A nanobody against a NifU family iron-sulfur assembly protein

How can a few antibody loops grip a surface where oily side chains lie among polar and charged ones? Covering hydrocarbon is usually favorable, but a polar group stripped of water needs a new partner. That was the problem posed by the NifU family SUF system FeS assembly protein from Candidatus Pelagibacteraceae. Every structure and binding effect described here was computed, not measured.

Target sequence: MSEIGIYQQTILEHSKNPLNFKSLKTCTHQANGNNPLCGDKVEIFTNIKNDINDEICFQGAGCAISIASASILTKVLNKKSVQDSKNILENFIKMVENKEFNFDLLNNEEKTLLMTFSELQKFPMRSKCATMSWSTFNAALNRDNYNTEAKV

Starting nanobody: QVQLQESGGGLVQAGGSLKLSCTASGLDDSIDTLGWFRQIARKKREFVASINLIFKTPNYLDSVKGRFIISRDDAKNTLYLQMNSLKPEDTAVYYCAASGAFDETDRPEVYAYWGQGTQVTVSS

Residues are numbered sequentially along each chain, without an antibody numbering scheme. Mutations were always in the binder, and each candidate was built on and compared with the running best, initially the starting nanobody.

The first candidate, F102T+D103N, altered CDR3, where F102 lay against target Q8, I11, L12 and A64, and D103 against L12. With this pair included, the binder was predicted to underperform the running best. It could not be placed reliably, perhaps because threonine was too small to cover that mostly nonpolar patch.

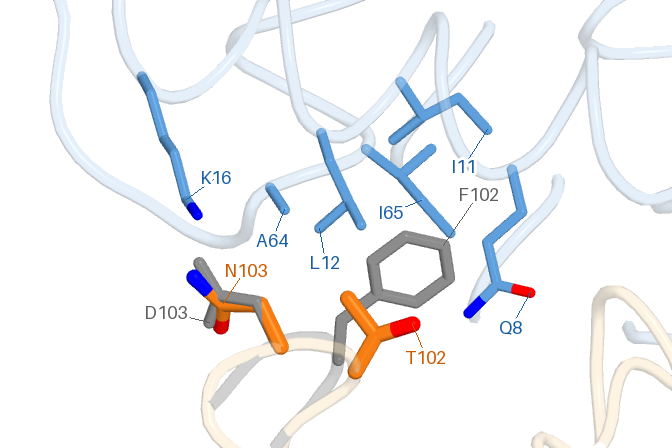
F102T+D103N overlaid on the earlier pose near target Q8, I11, L12 and A64, with old side chains gray, new ones orange and target residues blue. Here and below, any dashes link polar atoms that lie close in one sampled model; a bond that most other predictions lack is treated as absent in the text.

S30E+F102G changed the same phenylalanine along with S30 in CDR1, which made a backbone hydrogen bond to target R126. In our computational screen, the pair weakened binding greatly. No trustworthy pose emerged. Glycine offered no side chain to replace the ring, though the glutamate may also have contributed.

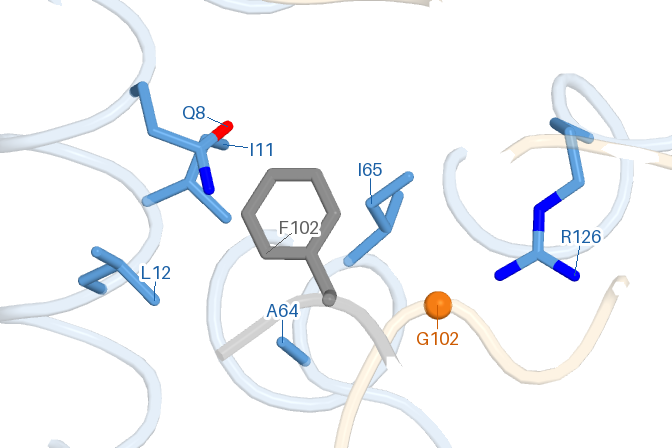
F102G near target Q8, I11, L12, A64 and I65.

L53I+F55P moved to CDR2, where L53 grazed target F123 and F55 nestled among I4, Y7, Q8, I11 and E119. The model suggested far lower affinity than before. The pose was uncertain, but proline would plausibly both vacate the ring's space and constrain the loop.

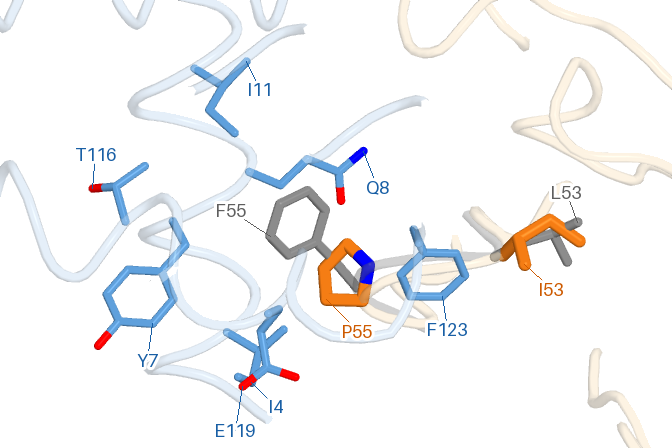
L53I+F55P overlaid on the earlier pose near target I4, Y7, I11 and F123.

S30Y+F55R replaced the serine bonded to target R126 and that same CDR2 ring. Adding these mutations was expected to make binding much weaker. The binder found no clear position. Arginine is long, but its charged tip probably suited the surroundings of target I4 and I11 poorly.

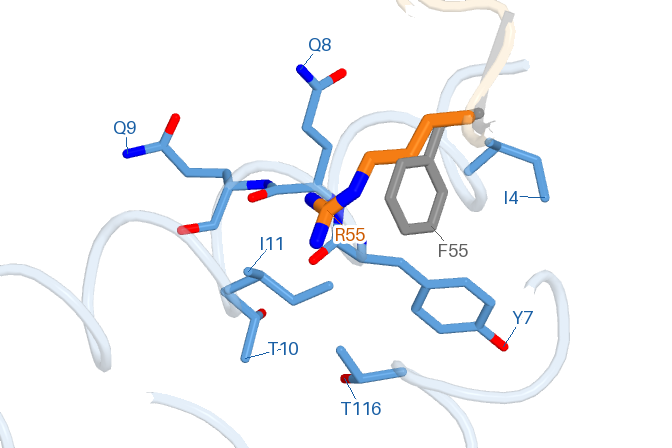
F55R overlaid on the earlier pose near target I4, Y7, Q8 and I11.

S30L+D32L changed two CDR1 partners of target R126: S30, with its backbone hydrogen bond, and D32, with a salt bridge. Carrying both, the binder was predicted to outbind the running best, and it took over that role. L30 kept the hydrogen bond and settled against M125 and R126, while L32 also leaned on R126. Binder G100 gained a backbone hydrogen bond to R126 and L53 closed onto F123, although I54 lost touch with R126. Covering methionine and the arginine's hydrocarbon stem apparently outweighed the lost salt bridge.

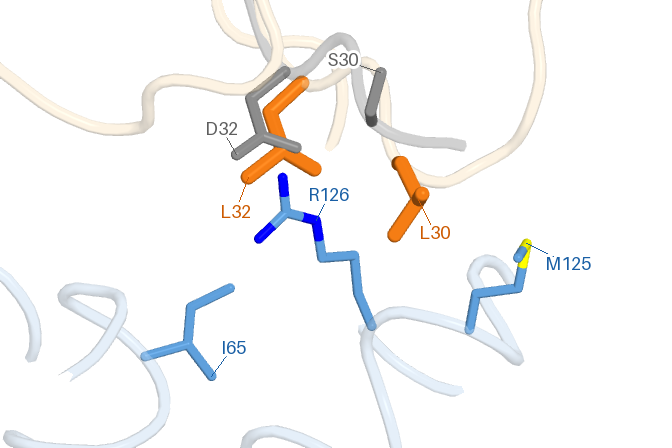
S30L+D32L near target I65, M125 and R126.

F102M+D103E returned to CDR3. By then F102 touched target Q8, I11, L12, A64 and I65, while D103 met L12 and formed a salt bridge with K16. The screen predicted stronger binding, making this the running best. M102 kept the ring's partners except A64, whereas E103 lost the salt bridge and only brushed L12 and A64. Flexible methionine may have fitted the patch more comfortably, but the contacts did not explain the gain.

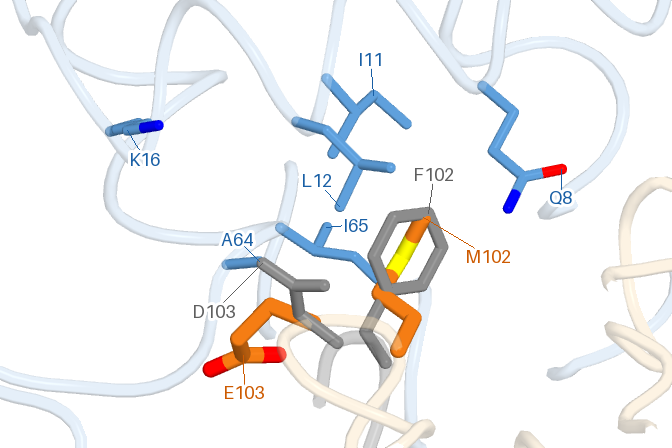
F102M+D103E near target I11, L12, K16, A64 and I65.

L30W+L32W enlarged the leucines resting on target M125 and R126. The modelled affinity ended up far lower. No dependable pose was found, possibly because two bulky indoles could not fit where leucines had.

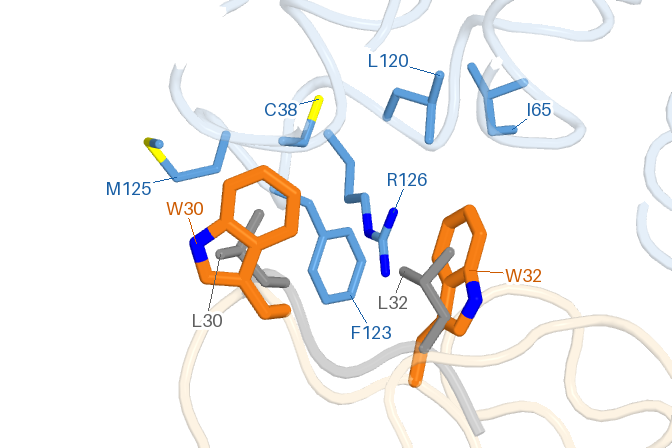
L30W+L32W near target F123, M125 and R126.

In T57L+M102K, the CDR2 threonine had touched target I4 and hydrogen-bonded to Q8, and the methionine had covered Q8, I11, L12 and I65. These changes were expected to make binding much weaker. Placement was unreliable. Leucine lacked the hydrogen-bonding hydroxyl and lysine brought charge to an oily patch, so either could have been responsible.

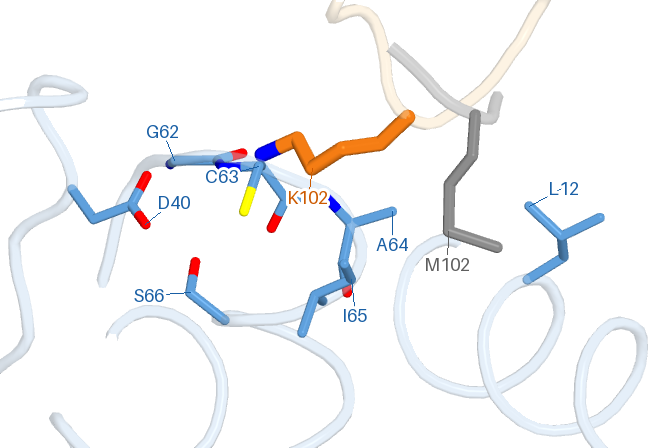
M102K overlaid on the earlier pose near target L12, A64 and I65.

I54L+G100R altered a CDR2 isoleucine seated against target E119, L120 and F123, and the CDR3 glycine bonded to R126. With both included, the binder was predicted to outbind the running best and replaced it. L54 kept the same partners and R100 the backbone hydrogen bond, while binder D29 lost contacts with F123 and the M125 backbone, and N52 with Q8. The contacts left the gain unexplained, though leucine's different branching might have fitted better.

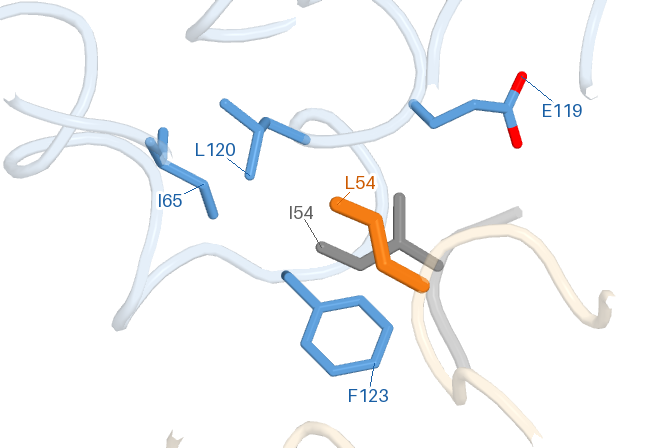
I54L near target I65, E119, L120 and F123.

F55G+E103D removed the ring lying among target I4, Y7, Q8, I11 and E119, and shortened the glutamate skimming L12 and A64. Our screen predicted a severe weakening of binding. No credible pose remained. Since earlier running bests had carried D103, the missing ring was the likelier cause.

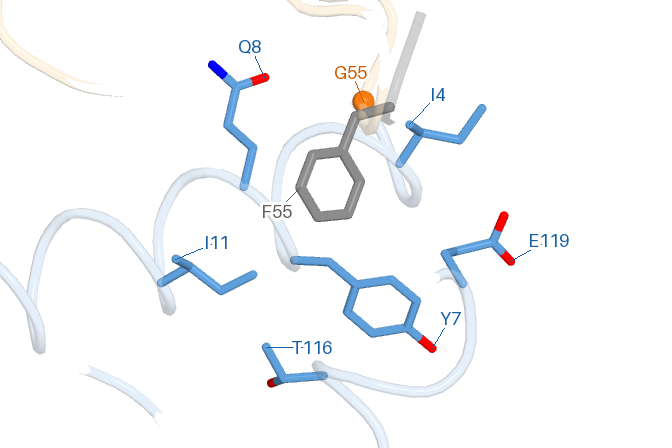
F55G near target I4, Y7, Q8, I11 and E119.

L53V+F55I put branched aliphatic residues in place of that ring and of the leucine just reaching target F123. The model suggested that affinity fell far below its previous level. The pose was unresolved, hinting that position 55 needed a broad, flat side chain as well as hydrophobicity.

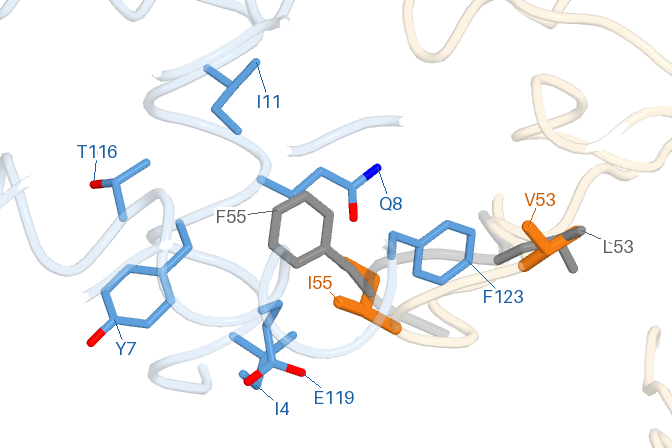
L53V+F55I overlaid on the earlier pose near target I4, Y7, I11 and F123.

L53F+E103Y introduced rings at two positions in faint contact, L53 with target F123 and E103 with L12 and A64. Adding them was expected to make binding much weaker. Yet F53 pressed against F123, and Y103 touched I11, L12 and A64 while hydrogen-bonding to the backbone of Q8 and L12. Meanwhile binder F55 lost E119 and M102 lost L12, so the new rings may have disturbed more valuable neighbors.

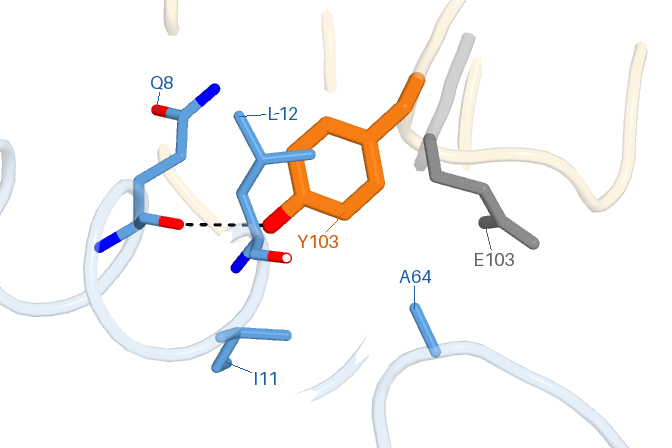
E103Y near target Q8, I11, L12 and A64.

L30E+M102L replaced the leucine against target M125 and R126, and the methionine then against I11, L12 and I65. With this pair, the binder was predicted to fall far short of the running best. E30 kept its contact and backbone hydrogen bond with R126 but lost M125, and L102 reached only I65. Binder D29 regained F123 and the M125 backbone, which apparently could not offset the loss of nonpolar cover.

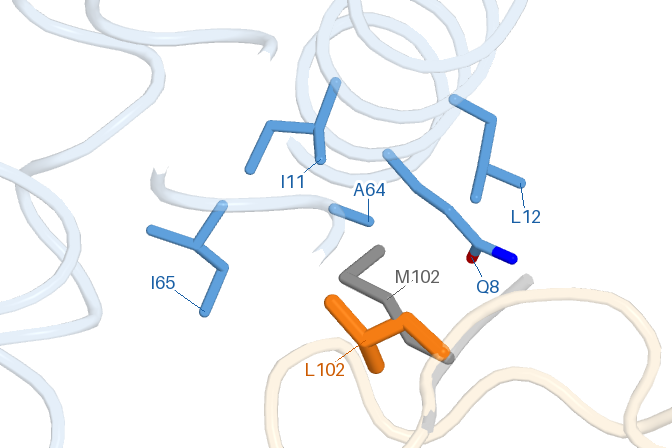
M102L near target I11, L12, A64 and I65.

L30F+L32W placed aromatics where L30 covered target M125 and R126, and L32 only grazed I65, F123 and R126. The screen predicted greatly weakened binding. The binder could not be positioned with confidence, and crowding was again a plausible cause.

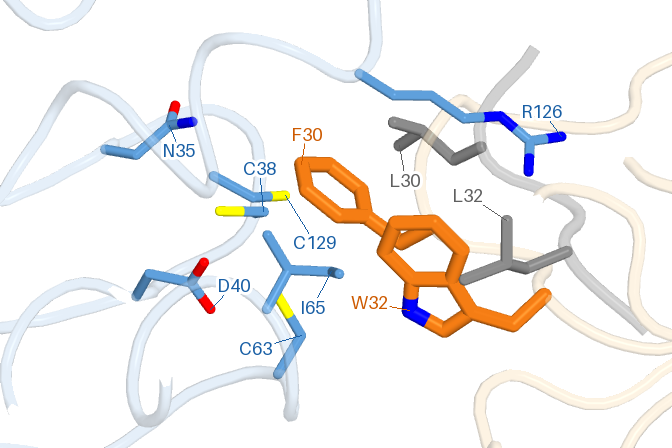
L30F+L32W near target C38, I65 and R126.

L32D+R100G restored two starting residues, replacing that lightly engaged leucine and the arginine with its backbone bond to target R126. The model suggested much lower affinity, and no reliable pose appeared. Both residues had been tolerated at the start, so their effect probably depended on the changes around them.

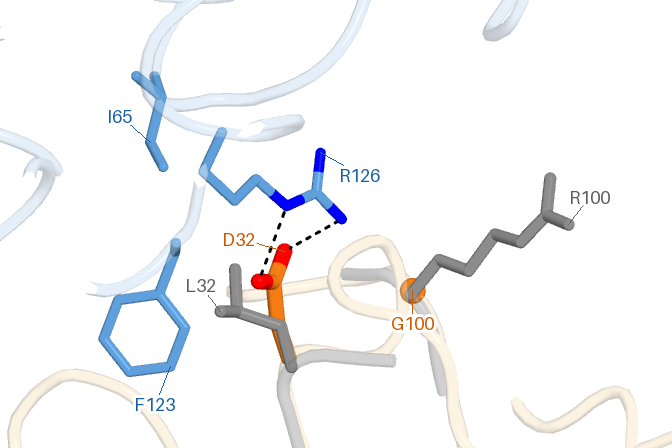
L32D+R100G near target I65, F123 and R126.

The best design overall carried S30L+D32L, F102M+D103E and I54L+G100R. It had a confidently modelled interface and was predicted to bind far better than the starting nanobody.

Final sequence: QVQLQESGGGLVQAGGSLKLSCTASGLDDLILTLGWFRQIARKKREFVASINLLFKTPNYLDSVKGRFIISRDDAKNTLYLQMNSLKPEDTAVYYCAASRAMEETDRPEVYAYWGQGTQVTVSS

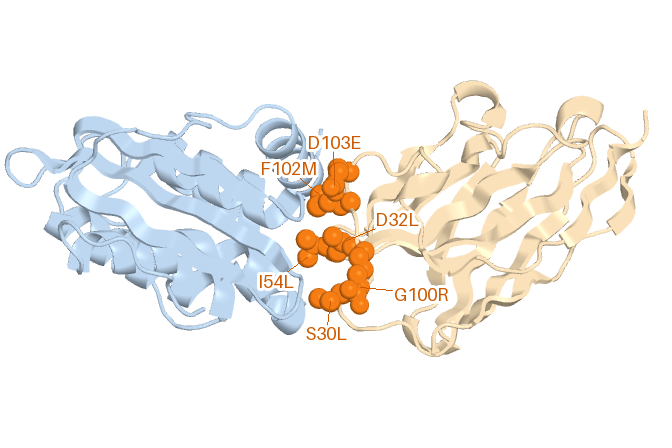
The final complex, with the target pale blue, the binder pale orange and side chains that differ from the start as orange spheres.

For this target, the predictions favored well-fitted nonpolar side chains, although paired mutations leave each position's share uncertain. Binder position 55 favored phenylalanine against target I4, Y7 and I11, as every candidate replacing it fared much worse. Position 102 favored methionine, or the original phenylalanine, spanning I11, L12 and I65. Leucine suited position 54 beside L120 and F123, and positions 30 and 32 around M125 and R126. The retained polar links were hydrogen bonds, from binder T57 to target Q8 and backbone bonds from L30 and R100 to R126, while salt bridges appeared dispensable.

The predictions argued against small, charged or branched aliphatic replacements at binder positions 55 and 102, aromatic bulk or glutamate at 30, and tryptophan at 32. They also argued against adding rings at 53 and 103 together, where new contacts came at the expense of established ones.